A nanobody against an Mth938-like domain-containing protein

A phenylalanine offers its aromatic ring from a loop on the Mth938-like domain-containing protein of Candidatus Acetothermia bacterium. Together with a second phenylalanine, a short stretch of strand and part of a helix, it formed the site addressed by a 118-residue nanobody. All structures and binding effects described here were computed, and none was measured.

Target sequence, possibly one domain of the protein: MVSVKVSSYRFGSVRIDGKTYRHDVLLIGDEILHPWERREGHSLHPDDLTWLITREPKTLIVGTGAFGRLRVPEETKAWLTKQGIELIALPTKEAIVEYNRRVAAGERAACGLHLTC

Starting nanobody: QVQLQESGGGLVQAGGSLRLSCAASGTINSSTAVGWYRQAPGKERELVAGIAGDGSTYYADSVKSRFTISRDNAKNTVYLQMNSLKPEDTAVYYCAALYLDLGGESYWGQGTQVTVSS

Residues are numbered sequentially along each chain, without an antibody numbering scheme. In the starting model, the binder's CDR1, framework and CDR3 converged on target Phe67, CDR2 met Phe11 and Cys117, and CDR3 also reached the strand and helix. Each trial made one substitution in the best design so far and was judged against that design.

Trial 1. The substitution p.Ser30Tyr replaced a CDR1 serine that hydrogen-bonded to target Arg10. This form of the binder was predicted to grip the target about as tightly, and it was not kept. The tyrosine only grazed Arg10, while binder Ser56 gained contact with target Phe11 and binder Tyr58 with Phe67. Either the hydrogen bond was worth little or the new packing offset its loss.

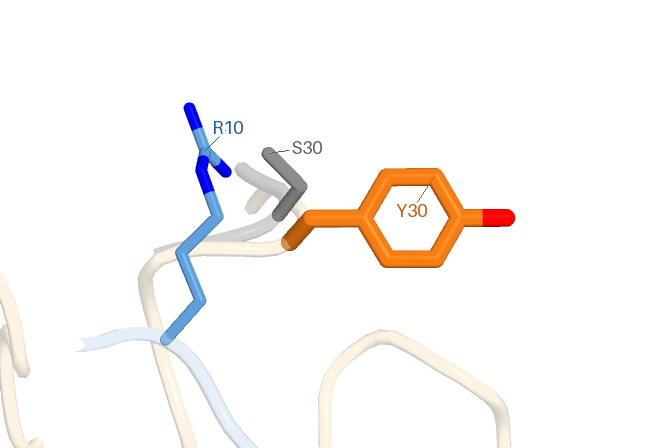
The p.Ser30Tyr substitution beside target Arg10, with the old side chain gray, the new one orange and target residues blue. Dashes in these pictures mark polar contacts in a single prediction; only those that persist from model to model count as bonds in the text.

Trial 2. In CDR3, p.Leu102Val shortened a side chain that rested against target Ser8, Ile96 and Val97. The modelled interaction suffered, so leucine stayed. Valine retained only Ser8, and the backbone hydrogen bonds joining binder Tyr99 and Asp101 to target Lys93 disappeared. It was probably too short to reach the nonpolar face of the helix.

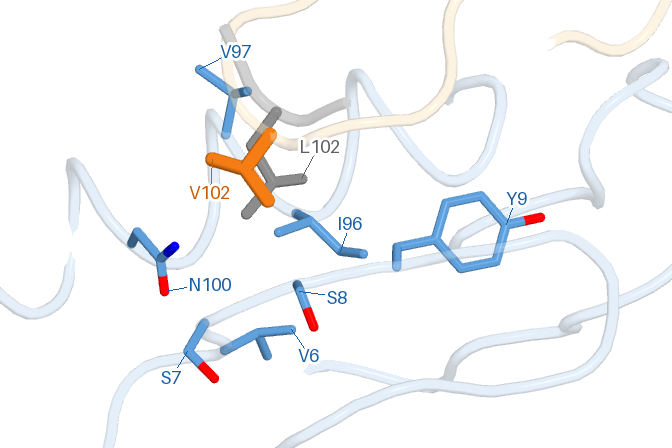
The p.Leu102Val substitution with target Val6 to Tyr9, Ile96, Val97 and Asn100.

Trial 3. The substitution p.Asp54Glu lengthened an acidic CDR2 residue that lay at the fringe of target Phe11. For binding, it was predicted to be beneficial, and the variant became the best design so far. Glutamate was just as marginal to Phe11, and the backbone hydrogen bond between binder Asp101 and target Lys93 was lost. The contacts did not explain the gain.

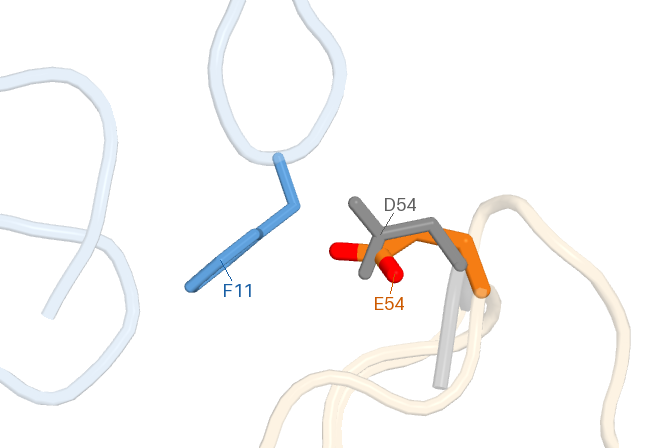
The p.Asp54Glu substitution near target Phe11.

Trial 4. With p.Leu100Tyr, an aromatic ring replaced the CDR3 leucine nestled among target Tyr9, Arg10, Phe11 and Ala66. The computed hold on the target was far looser, and the change was dropped. Tyrosine kept the contacts from Tyr9 to Phe11 but lost Ala66, suggesting that a long, flat ring fitted poorly between the strand and the Ala66 loop.

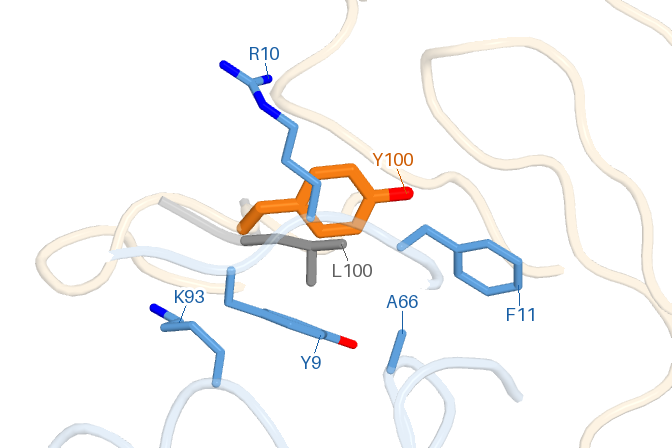
The p.Leu100Tyr substitution among target Tyr9, Arg10, Phe11, Ala66 and Lys93.

Trial 5. The substitution p.Leu100Met put a flexible, unbranched chain in place of the same leucine, with its contacts to target Tyr9, Arg10, Phe11 and Ala66. Predicted binding deteriorated sharply, and leucine was retained. Methionine reached Ala66 but let go of Phe11. Nonpolar character alone seemed insufficient, and leucine's forked end may have been what let it meet both sides of the hollow.

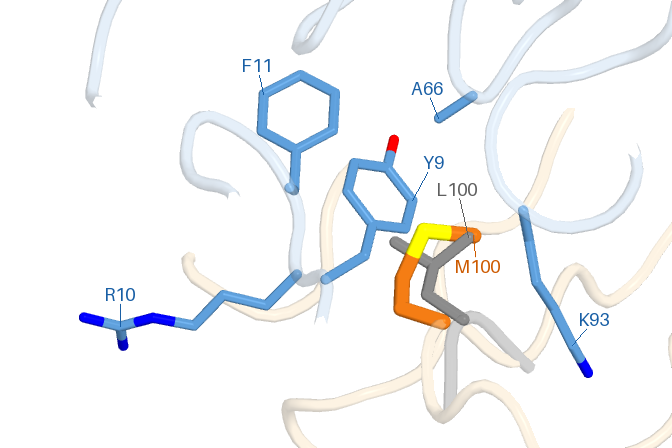
The p.Leu100Met substitution among target Tyr9, Arg10, Phe11, Ala66 and Lys93.

Trial 6. In p.Asp101Arg, the charge was reversed on a CDR3 residue that now only brushed target Lys93. This form was predicted to grip far less tightly and was discarded. It could not be placed reliably on the target, so its contacts were unknown. Repulsion between arginine and the lysine was a plausible cause, as was a change in the loop's shape.

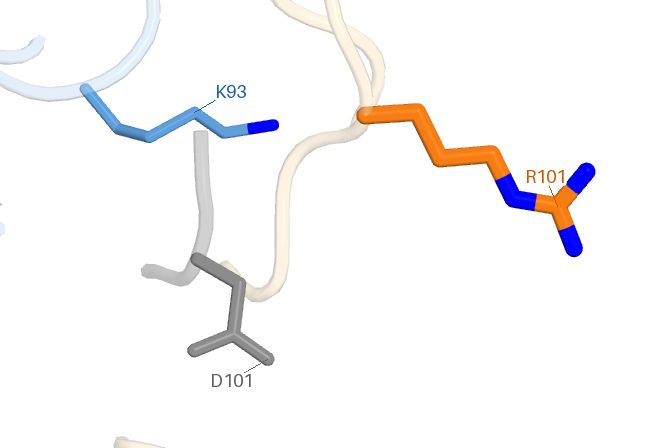
The p.Asp101Arg variant laid onto the earlier design's pose, beside target Lys93.

Trial 7. The substitution p.Leu100Gln brought a polar amide to the position where leucine touched target Tyr9, Arg10, Phe11 and Ala66. The computed interaction suffered badly, and the variant was set aside. Glutamine hydrogen-bonded to Tyr9 and lay against Tyr9 and Arg10, but left Phe11 and Ala66. Like tyrosine and methionine, it failed to bridge that pair, and a hydrogen bond apparently could not compensate.

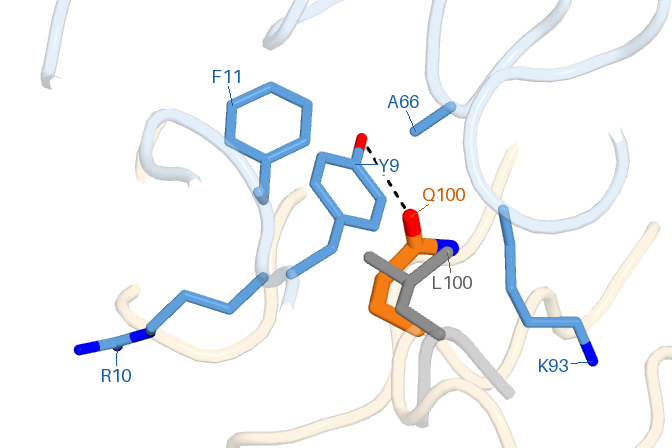
The p.Leu100Gln substitution among target Tyr9, Arg10, Phe11, Ala66 and Lys93.

Trial 8. In CDR2, p.Tyr58Arg replaced a tyrosine that, in the best design so far, hydrogen-bonded to target Arg69 and leaned on both Arg69 and Cys117. The model rated it highly detrimental to binding, so tyrosine stayed. The new arginine touched only Cys117. Setting a positive charge next to that of Arg69 was the likely difficulty.

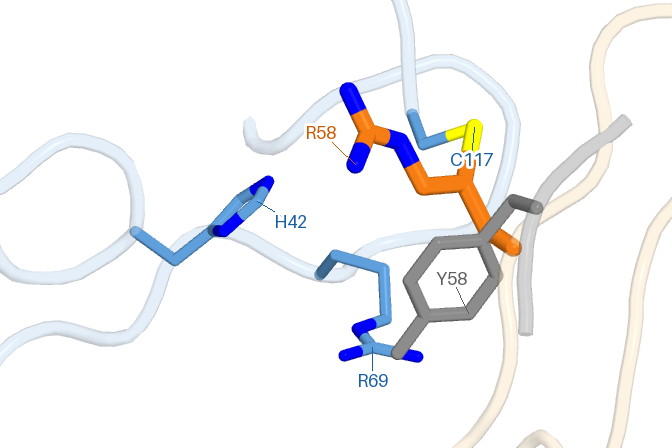
The p.Tyr58Arg substitution with target His42, Arg69 and Cys117.

Trial 9. The substitution p.Leu102Tyr enlarged the CDR3 side chain lying against target Ser8, Ile96 and Val97. The predicted hold became much looser, and the change was not adopted. No dependable binding arrangement emerged. A rigid ring may have been too bulky for the space between strand and helix.

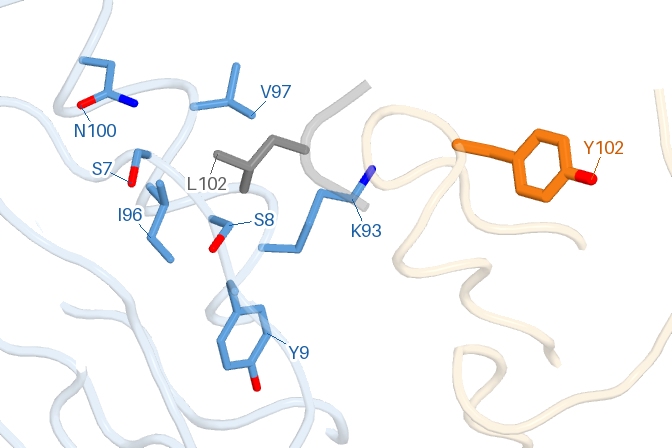
The p.Leu102Tyr variant laid onto the earlier design's pose, with target Ser7 to Tyr9, Lys93, Ile96, Val97 and Asn100.

Trial 10. With p.Leu102Lys, a charged chain replaced that same leucine beside target Ser8, Ile96 and Val97. Modelled binding deteriorated greatly, and leucine again remained. The lysine found no lasting partner, and the binder shifted on the target. Binder Leu47 met Cys117, Glu54 hydrogen-bonded to the Phe11 backbone and Tyr58 met Phe11, while binder Ala52, Tyr58 and Leu100 parted from target Phe11, Arg69 and Tyr9, respectively. Burying a charge against a nonpolar patch is costly, which probably drove the rearrangement.

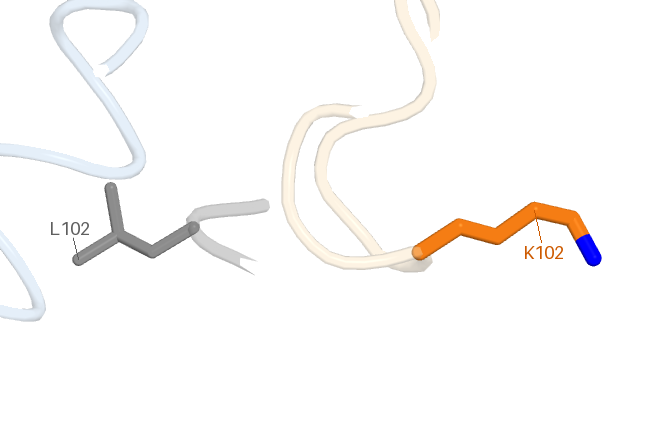
The p.Leu102Lys substitution with the old binder laid onto the new pose and no target residue close enough to be drawn.

Trial 11. The substitution p.Ser106Trp put the largest side chain at a CDR3 position where serine skimmed target Glu94. This form was expected to grip much less tightly and went no further. Its position on the target was left uncertain. The indole may have crowded the target or disturbed CDR3, although no contacts were available to show which.

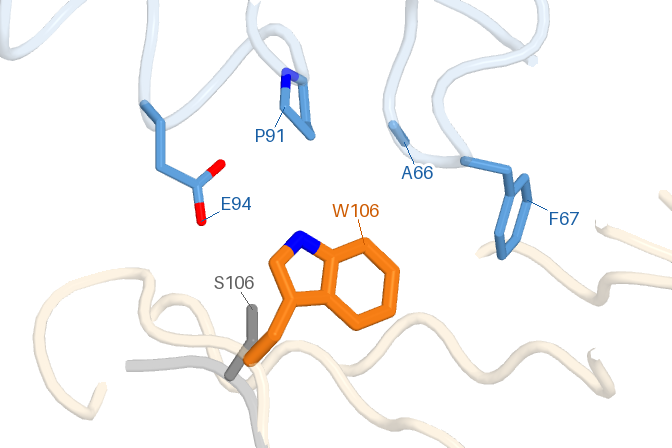
The p.Ser106Trp variant laid onto the earlier design's pose, with target Ala66, Phe67, Pro91 and Glu94.

Trial 12. In p.Leu102Met, another nonpolar chain took over from the CDR3 leucine touching target Ser8, Ile96 and Val97. The predicted interaction was essentially unaffected, and the best design so far stood. Methionine lost Val97 but kept Ser8 and Ile96. Unlike valine, tyrosine or lysine, it seemed to combine enough reach with a slim, uncharged shape.

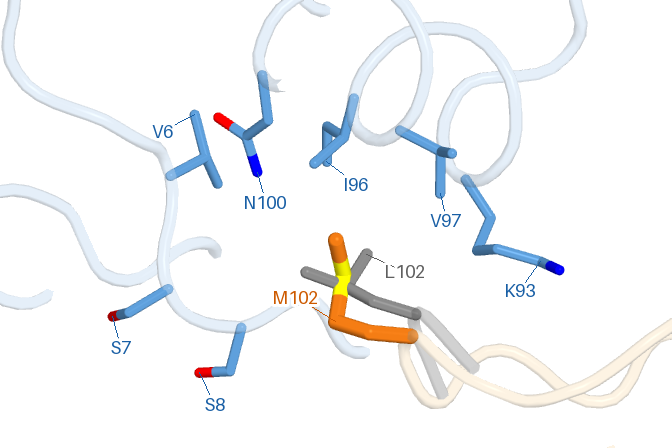
The p.Leu102Met substitution with target Val6 to Ser8, Lys93, Ile96, Val97 and Asn100.

Trial 13. The substitution p.Ala33Pro altered a CDR1 alanine that sat against target Phe67. It was computed to be beneficial for binding and was carried forward with Glu54. Proline touched Phe11 as well as Phe67, and binder Tyr58 exchanged its packing against target Arg69 for Phe11. Proline's compact ring stacks well on aromatic faces and restrains the backbone, and either property could have helped.

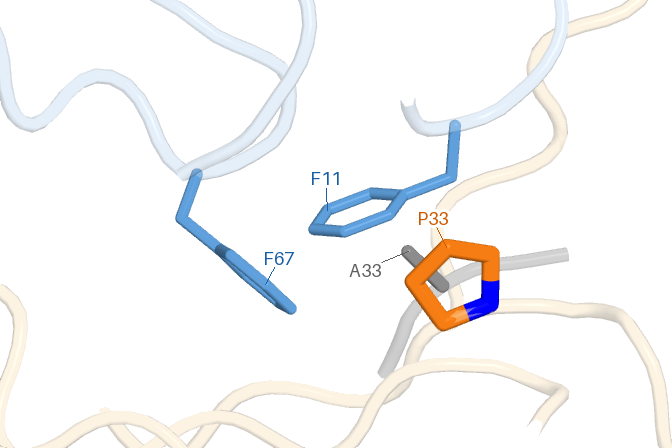
The p.Ala33Pro substitution with target Phe11 and Phe67.

Trial 14. With p.Gly35Tyr, a large ring was added at the end of CDR1, where glycine made only glancing contact with target Phe67. The modelled hold was far looser, and glycine was kept. The variant settled into no trustworthy pose. The absence of a side chain here had probably left room for Phe67.

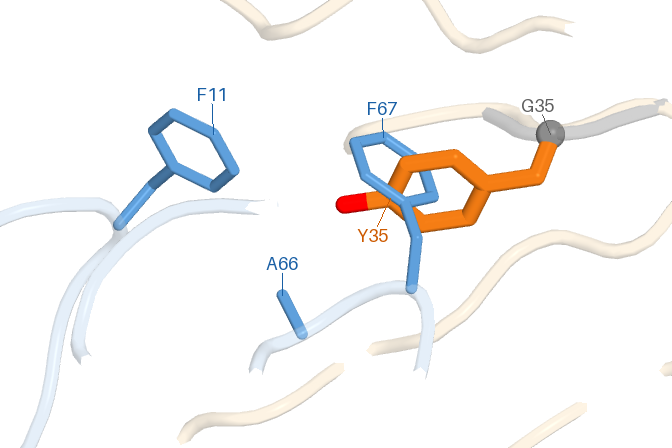
The p.Gly35Tyr variant laid onto the earlier design's pose, with target Phe11, Ala66 and Phe67.

Trial 15. The substitution p.Pro33Arg exchanged the CDR1 proline lying against target Phe11 and Phe67 for a long, charged residue. Predicted binding deteriorated steeply, so proline stayed. The model could not locate this variant on the target with any certainty. A space that accepted alanine and favored proline was presumably too confined and nonpolar for arginine.

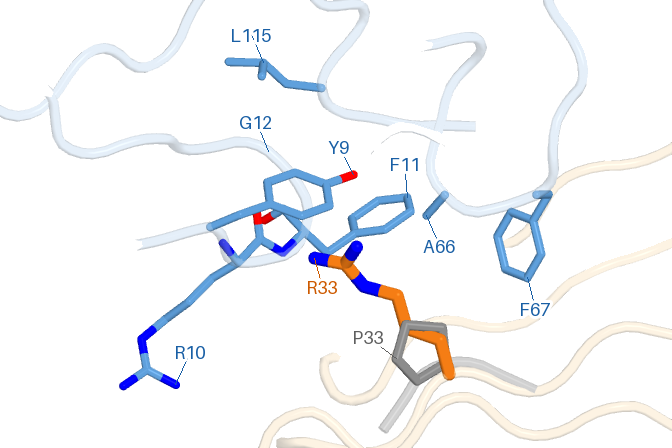
The p.Pro33Arg variant laid onto the earlier design's pose, with target Tyr9 to Gly12, Ala66, Phe67 and Leu115.

Trial 16. In CDR2, p.Ala52Val enlarged an alanine that touched target Phe11. This form was predicted to grip more tightly and became the best design so far, retaining Pro33 and Glu54. Valine contacted both Phe11 and Phe67. Its added methyl groups likely filled a small gap beside the rings.

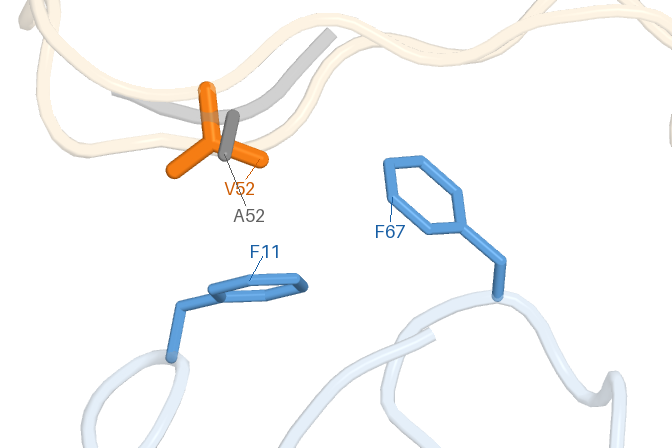
The p.Ala52Val substitution with target Phe11 and Phe67.

Trial 17. The substitution p.Tyr58Val removed the CDR2 ring that by now rested on target Phe11 and Cys117. The computed interaction was largely unaffected, and tyrosine was retained. Valine touched Phe67, Arg69 and Cys117, and the backbone hydrogen bond between binder Asp101 and target Lys93 returned. The ring thus seemed dispensable, consistent with charge having been the trouble with arginine here.

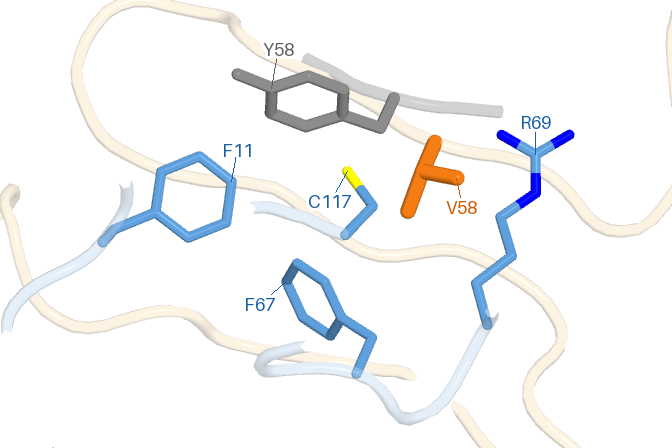
The p.Tyr58Val substitution with target Phe11, Phe67, Arg69 and Cys117.

The best design overall came from trial 16 and carried p.Ala33Pro + p.Ala52Val + p.Asp54Glu. It was predicted to bind far better than the starting nanobody, with a confidently modelled interface.

Final nanobody: QVQLQESGGGLVQAGGSLRLSCAASGTINSSTPVGWYRQAPGKERELVAGIVGEGSTYYADSVKSRFTISRDNAKNTVYLQMNSLKPEDTAVYYCAALYLDLGGESYWGQGTQVTVSS

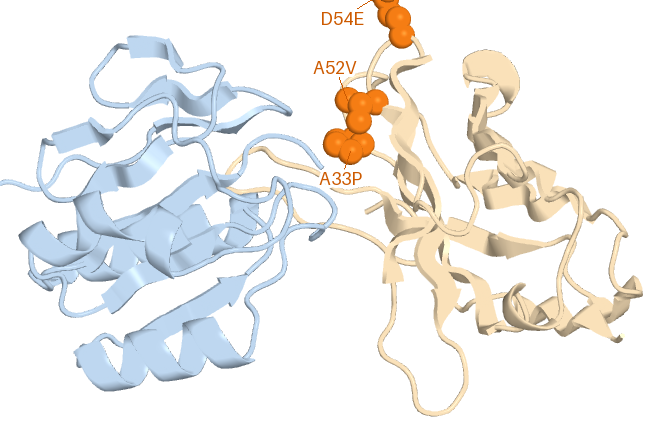
The whole final complex, with the target pale blue, the binder pale orange and the side chains that differ from the start as orange spheres.

For this target, the predictions favored close nonpolar packing around its Phe11 and Phe67. In the final model, binder Pro33, Leu47, Val52 and Leu98 surrounded Phe67, while Val52, Tyr58 and Leu100 met Phe11. The contact between Pro33 and Phe11 was no longer evident. Hydrogen bonds linked binder Tyr37 to the Phe67 backbone and the backbone of binder Gly104 to target Lys93. Positions 37, 47, 98 and 104 were never varied, so their needs remained untested.

The modelled preferences were for compact nonpolar residues at binder positions 33 and 52, namely proline and valine, and for glycine over a bulky ring at 35. Position 100 favored leucine, which spanned target Phe11 and Ala66 as no replacement did. Position 102 favored leucine or methionine, long enough to reach target Ile96. Position 58 accepted uncharged tyrosine or valine beside target Cys117, and glutamate was preferred to aspartate at 54 for no visible reason.

The predictions argued against positive charge at binder positions 33, 58, 101 and 102, against large aromatic residues at 35, 100, 102 and 106, against shortening Leu102, and against trading the fit of Leu100 for a hydrogen bond.